# Mutations in an antibody Fv modelled against a DUF2442 protein

The target is a bacterial DUF2442 domain-containing protein.

Target sequence: MDITHVEAIANHRLRVTFREHGSKIFDLRPYLGKGIFKELKNERYFRKVRIVRGGIEWPHQQDLSAETLYYRSVPLR

Starting Fv (heavy chain H: and light chain L:, each numbered sequentially): VH: QVQLQESGPGLVEPSGTLSLTCAVSGGFLSKSYAWTWVRQTPGTGLEWIGEIDHLGVPLYNPSLKSRVTISVDKSKNQFSLKLSSVIAADTAAYYCARLRALYRAFDYWGQGTLVTVSS VL: DIQMTQSPSSLSASVGDRVSITCRASQNIGSYLNWYQQKPGKAPKLLINAASRLQSGVPSRVSGSGSGTDFTLTISSLQSEDFATYYCQQSYDLLLTFGQGTKVEIK

Modelled complex:
């Protein structure tokens, strides 16, 4: 699964676009209590998300795999 | 070759806690899968209870969320279900299953275990 | 919640018959629809994902079609091993839901 676009949107959600599966909405809130993901509660830091090989990453190396983003997100209508 | 096997008590007293473990062989910590509990009754049919991902983050059916805990023991390749405050309607066959990321289908299932809430 | 409604609830058929089972979603779910077969005392077995994609080892007499809200599972020439209960399941929403099942019985 290749990610072609990621965008931080309101309420700690991501709009993620997959090359072969369109755009989906991922809700990060269930992850915000887990270890280094707690830092993502800060909205300014949350917006620093980048695409990397195999997923996404924030500057302090919080990462999520493309697979997790795919199966824990919902399609856009 | 993935195999899943449920274990735990088949009889639980009302208001008690249902506790099940699923042992997984043939690959457990893949990013491509979530580990899932599903139950089945003649009255409600198949009902998704919840799942846990490889990061240990659960997702629960809202109708059960206040009573459900799913957890993972990576060292034993096991994941578990606890359902608290059980009632007669919780009597069901309980299955563990693997959820594939692509199109979120259940491609491997345990054989199931019947749990009866005694009256 | 996305409700999945199967039709019929049961049917009787003979070996060699063509049978069709329908599944309707309460909202548009695209092609996020899976089909399972369950025999008595056994766990469900995945037959079809993404509305029409046959799983490995599933005979070609089994097919799936549809998108949006209306889906069909078809067995073109029923065999003795096809007498079972069939379930649809949507995977559009994070809350996964199943149809109530369709029992295919020997006539």
């Amino acid at each position: 699964m290749d990610i072609t676009h990621v965008e931080a949107i309101a309420n700690h959600r991501l709009r993620v676009t997959f090359r072969e599966h369109g755009s989906k909405i991922f809700d990060l809130r269930p992850y915000l209590g887990k270890g280094i993901f707690k830092e993502l509660k800060n909205e300014r830091y949350f917006r620093k998300v980048r695409i990397v090989r195999g997923g996404i990453e924030w500057p302090h190396q919080q990462d999520l795999s493309a697979e997790t983003l795919y199966y824990r997100s919902v399609p856009l209508r | 070759q993935v195999q899943l096997q449920e274990s735990g008590p088949g009889l639980v007293e009302p208001s008690g806690t249902l506790s099940l473990t699923c042992a997984v062989s043939g690959g457990f910590l893949s990013k491509s899968y979530a580990w899932t509990w599903v139950r089945q009754t003649p009255g409600t049919g198949l009902e998704w209870i919840g799942e846990i991902d490889h990061l240990g983050v659960p997702l629960y059916n809202p109708s059960l969320k206040s009573r459900v805990t799913i957890s993972v023991d990576k060292s034993k390749n096991q994941f578990s279900l606890k359902l608290s405050s059980v009632i007669a309607a919780d009597t069901a066959a309980y299955y563990c299953a693997r959820l594939r990321a692509l199109y979120r289908a259940f491609d491997y299932w345990g054989q199931g275990t019947l749990v009866t809430v005694s009256s | 919640d996305i409700q999945m409604t199967q039709s019929p609830s049961s049917l009787s058929a003979s070996v060699g018959d063509r049978v069709s089972i329908t599944c309707r979603a309460s909202q548009n779910i695209g092609s996020y629809l899976n089909w399972y077969q369950q025999k008595p005392g056994k766990a469900p077995k995945l037959l079809i994902n993404a509305a029409s994609r046959l799983q490995s080892g599933v005979p070609s007499r089994v097919s799936g079609s549809g998108s949006g809200t209306d889906f069909t599972l078809t067995i073109s020439s029923l065999q003795s091993e096809d007498f079972a209960t069939y379930y649809c399941q949507q995977s559009y929403d994070l809350l996964l839901t199943f149809g109530q099942g369709t029992k295919v019985e020997i006539k």

All structures and outcomes described here are computed, and none has been measured.

1. Tyrosines in place of H:Asp53 and H:His54 give a large predicted loss against the starting design, the first reference. In CDR-H2, the aspartate forms a salt bridge with target Arg72 and a hydrogen bond to target Tyr31, while the histidine only grazes the surface. The mutant cannot be placed reliably, perhaps because two bulky rings crowd a site suited to a short acid.

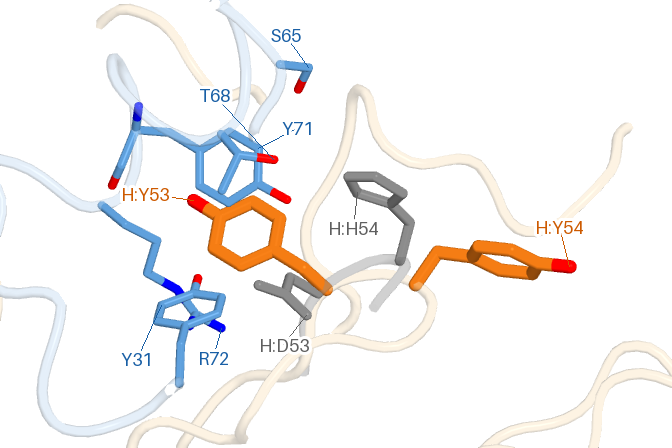
Tyrosines at H:53 and H:54, superposed on the reference pose near Tyr31, Tyr71 and Arg72, with old side chains gray, new ones orange and target residues blue. In every panel, a dashed line is a polar contact in that particular model; some don't hold up in repeat predictions, and the text doesn't count them.

2. With leucine in place of H:Ile52 and isoleucine in place of H:Gly56, the modelled interaction gets weaker. H:Ile52 hardly reaches Arg72, whereas the glycine backbone hydrogen-bonds to Lys34. A branched side chain may strain this part of the loop, but the new pose is too uncertain to tell.

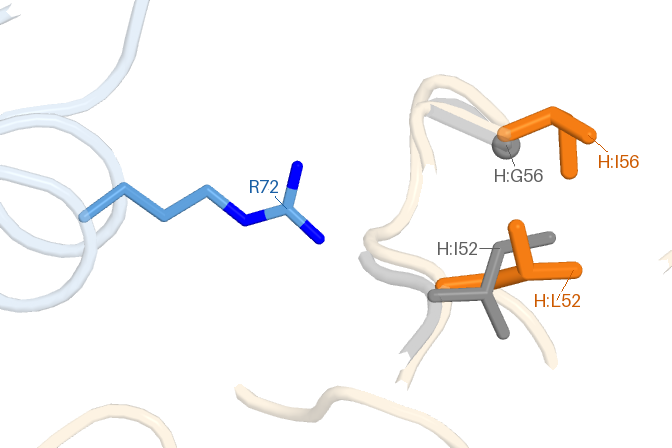
Leucine at H:52 and isoleucine at H:56, with target Arg72.

3. Leucine in place of H:Ala34, with asparagine in place of H:Leu59, underperforms in silico. The original residues rest against the helical neighbours Tyr71 and Arg72, respectively. No dependable pose emerges; added bulk at the first site or lost hydrophobic contact at the second could be responsible.

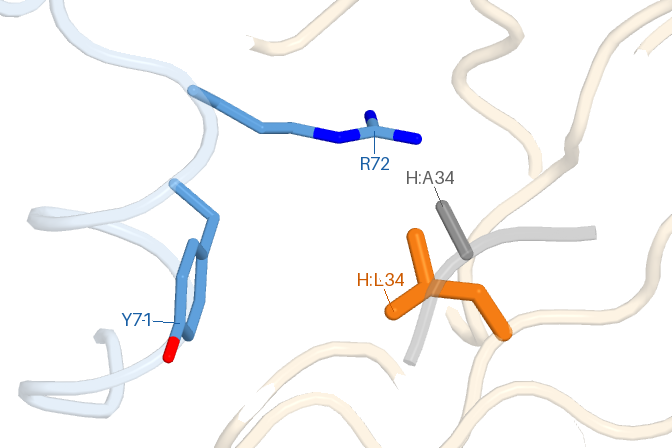
Leucine at H:34, with target Tyr71 and Arg72.

4. Lysine in place of H:Ser32 and arginine in place of H:Tyr33 yield a predicted gain, and this design becomes the reference. The old CDR-H1 residues merely brush Glu67 and Tyr71. Now the lysine lies against Glu67, whose charge complements its own, and H:Arg33 makes a backbone hydrogen bond to Tyr71. H:Lys31 adds backbone hydrogen bonds to Ser65 and Thr68, and H:Leu102 reaches His21, suggesting that the loops seat more closely.

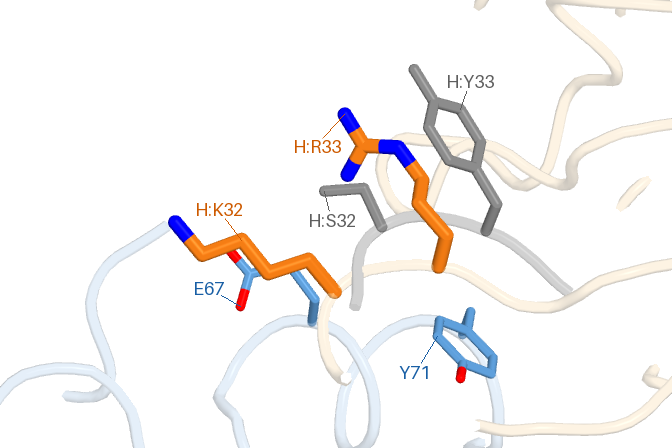
Lysine at H:32 and arginine at H:33, with target Glu67 and Tyr71.

5. Asparagine in place of H:Lys32 and glutamine in place of H:Leu55 make a much poorer predicted binder. The shorter, neutral asparagine scarcely meets Glu67. The glutamine keeps the leucine's contact with Phe37 and hydrogen-bonds to the Asp63 backbone, but leaves Tyr31. The new bond apparently cannot repay the lost packing.

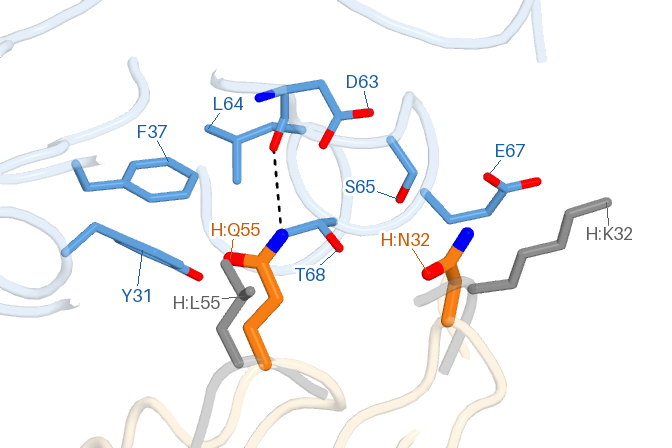
Asparagine at H:32 and glutamine at H:55, with target Tyr31, Phe37, Asp63 and Glu67.

6. A predicted loss follows from isoleucine in place of H:Val57 and glutamate in place of H:Pro58. Like valine, isoleucine sits against Pro30, Tyr31 and Lys34 and keeps a backbone hydrogen bond to Arg72. The glutamate makes no lasting contact where proline grazed Arg72, and the bond from H:Gly56 to Lys34 disappears. Proline's rigidity may help hold the loop in shape.

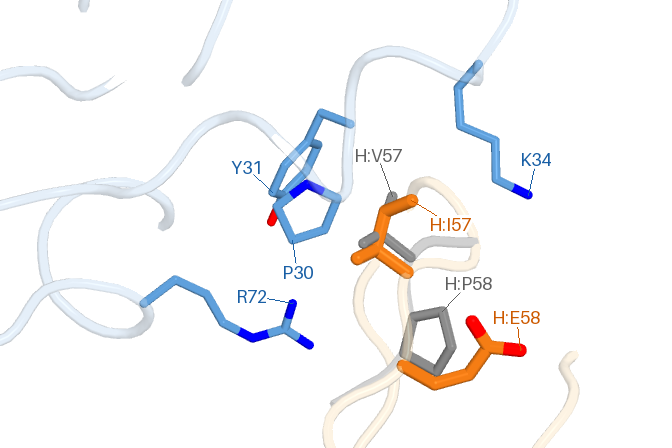
Isoleucine at H:57 and glutamate at H:58, with target Pro30, Tyr31, Lys34 and Arg72.

7. The design with threonine in place of H:Ala34 and phenylalanine in place of H:Arg104 underperforms badly in silico. Both original residues touch Tyr71, and the CDR-H3 arginine also hydrogen-bonds to its backbone. The mutant's position is unresolved, but a phenyl ring could not supply that bond.

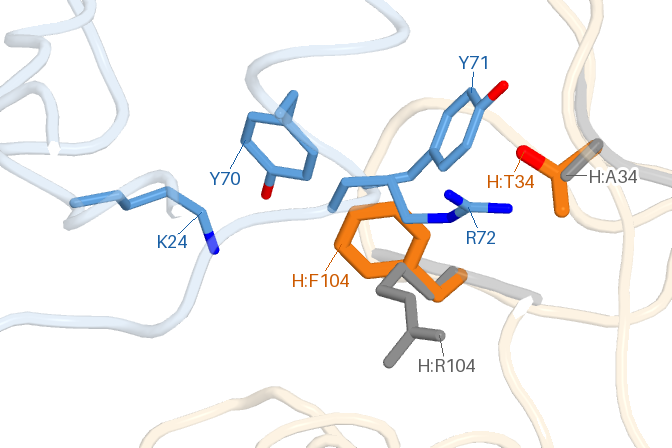
Threonine at H:34 and phenylalanine at H:104, superposed on the reference pose near Tyr70, Tyr71 and Arg72.

8. Threonine in place of H:Ala34, now with asparagine in place of H:Glu51, gives a large predicted loss. The glutamate forms a salt bridge with Arg72, which a neutral amide cannot reproduce, and no trustworthy pose results. Because the threonine is shared with design 7, crowding beside Tyr71 is also a possible cause.

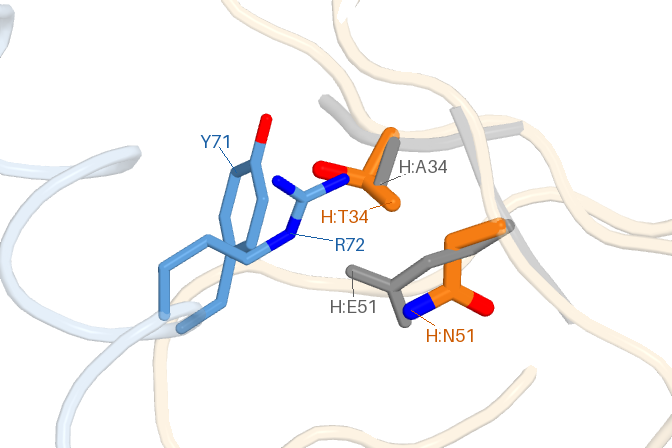
Threonine at H:34 and asparagine at H:51, superposed on the reference pose near Tyr71 and Arg72.

9. With leucines in place of H:Val57 and H:Arg104, the modelled interaction gets far weaker. The complex is poorly defined. Leucine may fit less well than valine among Pro30, Tyr31 and Lys34, and, like phenylalanine, it lacks the arginine's ability to donate a side-chain hydrogen bond to the Tyr71 backbone.

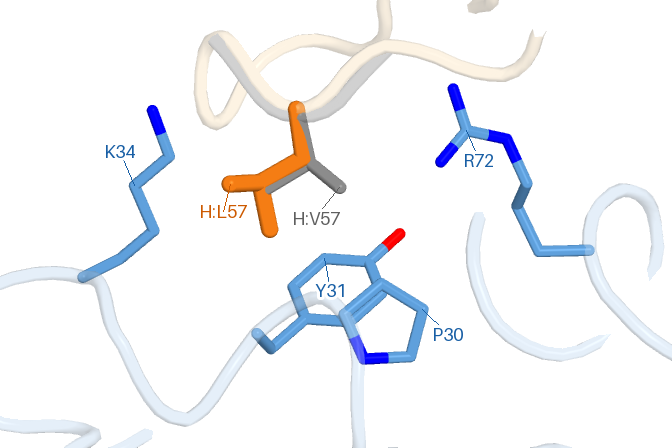
Leucine at H:57, superposed on the reference pose near Pro30, Tyr31, Lys34 and Arg72.

10. Phenylalanines in place of H:Leu99 and L:Tyr92 produce a poorer predicted binder. Each keeps its predecessor's partner, Tyr71 and Pro75 respectively, but CDR-H3 rearranges. H:Leu102 leaves His21 and Tyr70, while H:Arg104 shifts its packing from Tyr71 to Tyr70, bonds to that residue's backbone and nears the similarly charged Lys24. The larger ring at H:99 may be displacing its neighbours.

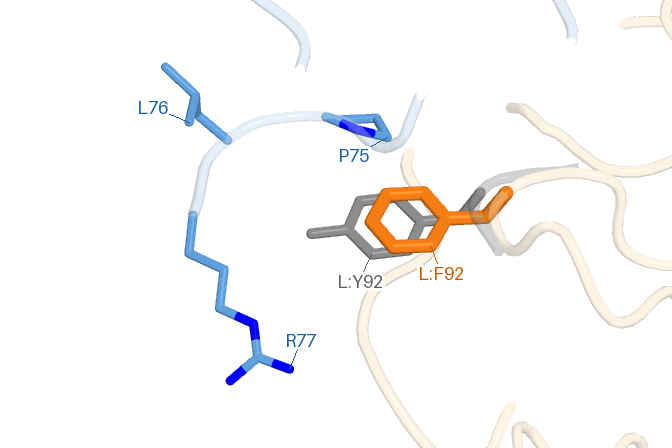
Phenylalanine at L:92, with target Pro75, Leu76 and Arg77.

11. Serine in place of H:Lys31 and leucine in place of H:Ala101 bring a large predicted loss. The lysine forms a salt bridge with Asp63 alongside its backbone bonds, and the alanine nestles against Glu67 and Tyr71. Serine forfeits the charge and leucine may be too big, though no reliable pose is available to distinguish these explanations.

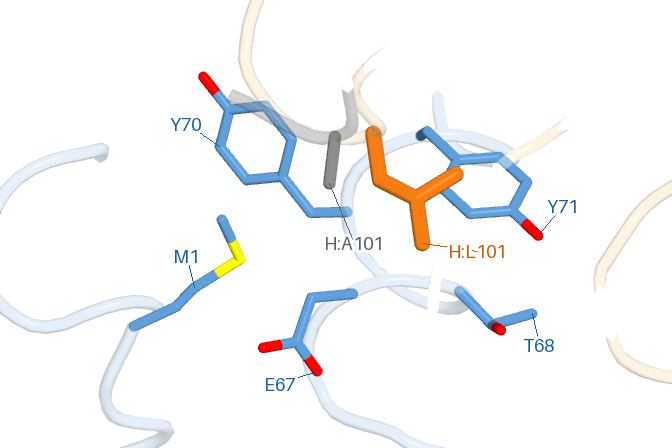
Leucine at H:101, superposed on the reference pose near Glu67, Tyr70 and Tyr71.

12. Glutamate in place of H:Leu59, together with lysine in place of H:Ala101, underperforms by a wide margin in silico. On paper, the new charges complement Arg72 and Glu67, which the old residues touch. Yet the mutant finds no convincing pose, suggesting that nonpolar fit matters more than charge at one or both sites.

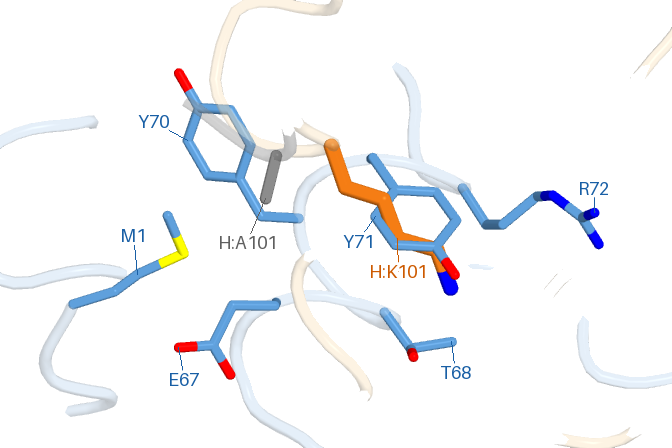
Lysine at H:101, superposed on the reference pose near Glu67, Tyr71 and Arg72.

13. The modelled interaction gets weaker with alanine in place of H:Gly56 and isoleucine in place of H:Leu102. Alanine preserves the backbone bond to Lys34. Leucine spans Met1, His21 and Tyr70, but isoleucine retains only Met1, so its branching close to the backbone probably suits this patch less well.

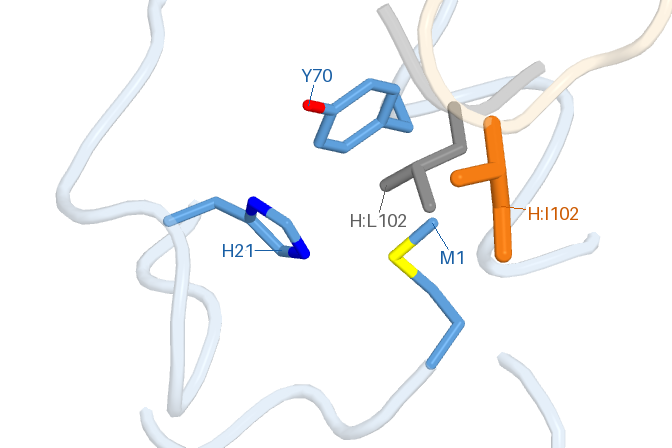
Isoleucine at H:102, with target Met1, His21 and Tyr70.

14. Glutamate in place of H:Gly56 and arginine in place of L:Tyr92 give a better predicted binder, which becomes the reference. The glutamate keeps the backbone bond to Lys34, showing that glycine is not required, although no salt bridge appears. In CDR-L3, arginine maintains the contact with Pro75 and adds a hydrogen bond to the Arg77 backbone. Its reach may help, but the two mutations' contributions are not separated.

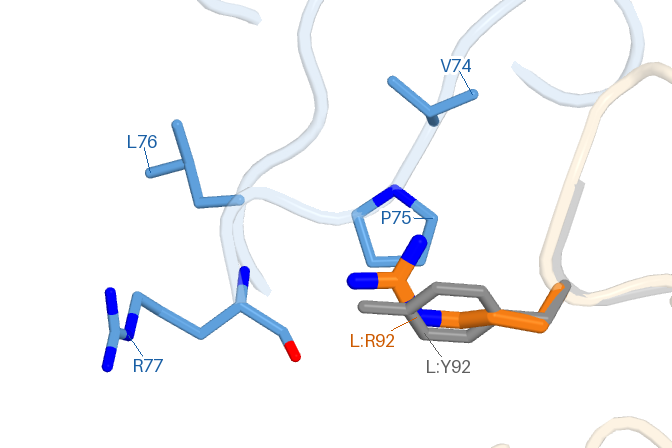
Arginine at L:92, with target Val74, Pro75, Leu76 and Arg77.

15. Arginine in place of H:Ala101 and alanine in place of L:Tyr32 cause a large predicted loss. The first puts a long side chain where a methyl group meets Glu67 and Tyr71, and the second removes a CDR-L1 ring from Pro75. The pose is again uncertain, as with leucine and lysine at H:101, consistent with limited room there.

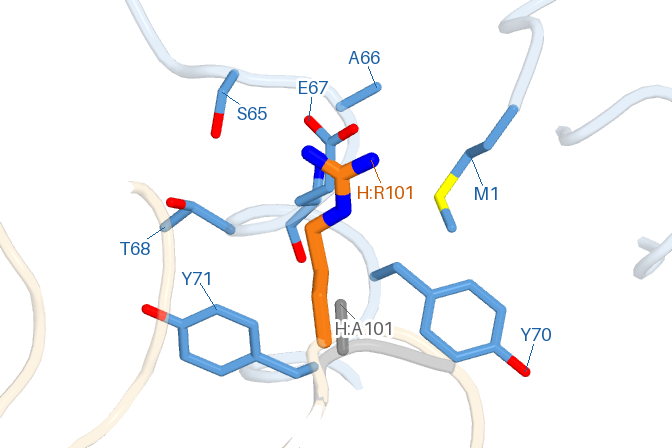
Arginine at H:101, superposed on the reference pose near Glu67, Tyr70 and Tyr71.

16. With glutamate in place of H:Tyr103 and tyrosine back in place of L:Arg92, the design is a far poorer predicted binder. Neither new residue holds onto the target, where the old ones engaged His21, Pro75 and Arg77. L:Tyr32 gains a hydrogen bond to Tyr70, but H:Arg33 loses its bond to Tyr71, and H:Glu51 and H:Asp53 lose packing on Arg72 and Tyr71. Since earlier references accommodate L:Tyr92, losing the ring at H:103 may explain this wider shift.

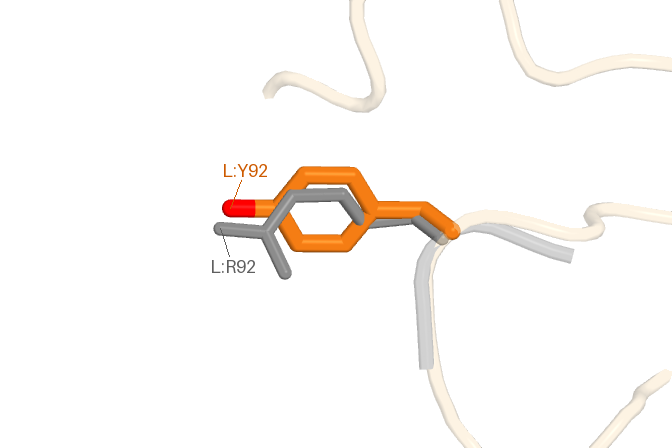
Tyrosine at L:92, with the reference superposed on the new pose and no target residue near enough to draw.

17. Lysine in place of H:Arg100, with tryptophan in place of H:Leu102, outperforms the reference in silico and replaces it. Neither residue at H:100 makes a persistent target contact. The leucine touches only Tyr70 in the outgoing reference, whereas tryptophan lies against Met1 and His21, and H:Ala101 releases Tyr71. The broad indole plausibly covers this patch better, though an indirect effect of the lysine remains possible.

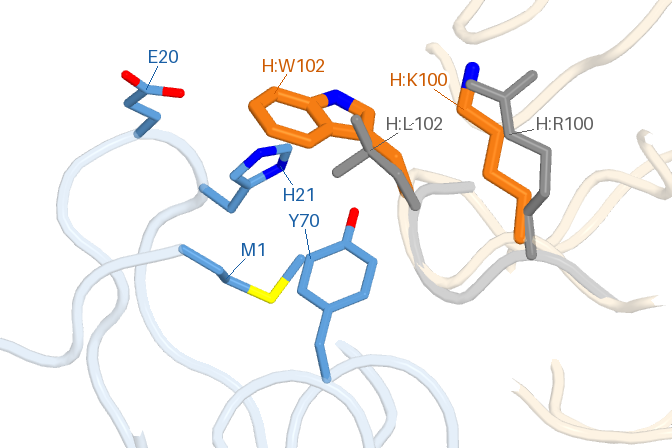
Lysine at H:100 and tryptophan at H:102, with target Met1, His21 and Tyr70.

18. Glutamate in place of H:Asp53 and tyrosine in place of L:Arg92 make the modelled interaction much weaker. The aspartate fits among Tyr31, Tyr71 and Arg72, while the arginine touches Pro75 but now sits near the like charge of Arg77. No credible pose remains. Glutamate conserves the charge, so its extra length may be at fault, although the reversion at L:92 also accompanies the loss in design 16.

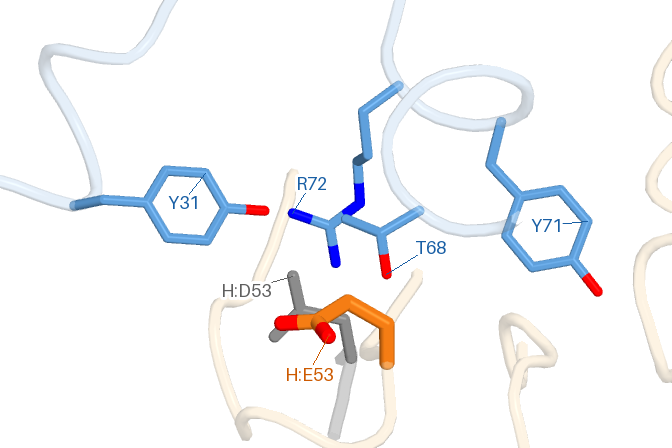
Glutamate at H:53, with target Tyr31, Thr68, Tyr71 and Arg72.

Design 17 is the best overall, combining the mutations of designs 4, 14 and 17. It represents a large predicted gain over the start, with an interface modelled at moderate confidence.

Final Fv: VH: QVQLQESGPGLVEPSGTLSLTCAVSGGFLSKKRAWTWVRQTPGTGLEWIGEIDHLEVPLYNPSLKSRVTISVDKSKNQFSLKLSSVIAADTAAYYCARLKAWYRAFDYWGQGTLVTVSS VL: DIQMTQSPSSLSASVGDRVSITCRASQNIGSYLNWYQQKPGKAPKLLINAASRLQSGVPSRVSGSGSGTDFTLTISSLQSEDFATYYCQQSRDLLLTFGQGTKVEIK

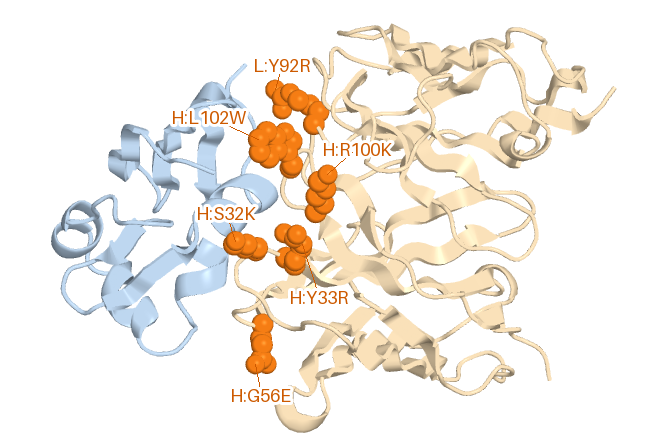
The final complex, with the target pale blue, the binder pale orange and side chains that differ from the start as orange spheres.

The predictions favor a binder centred on the helical residues Tyr71 and Arg72. Arg72 takes salt bridges from H:Glu51 and the short H:Asp53, with leucines at H:59 and L:94 alongside. Tyr71 suits alanine at H:34, leucine at H:99 and hydrogen bonds from H:Arg104 and the H:Arg33 backbone. Around this core, the models prefer lysines at H:31 and H:32 facing Asp63 and Glu67, and aliphatic H:Leu55 and H:Val57 against the patch of Pro30, Tyr31 and Phe37. They also favor aromatic rings at H:102 and H:103 by Met1 and His21, a backbone bond from H:Glu56 to Lys34, and L:Tyr32 and L:Arg92 on Pro75.

Because every design pairs two mutations, these preferences are inferences. With that caution, the predictions argue against enlarging H:Ala34, H:Ala101 or H:Leu99, altering the acids around Arg72, replacing H:Pro58, making H:104 hydrophobic, or trading nonpolar packing for a polar or charged group at H:55, H:59 or H:103.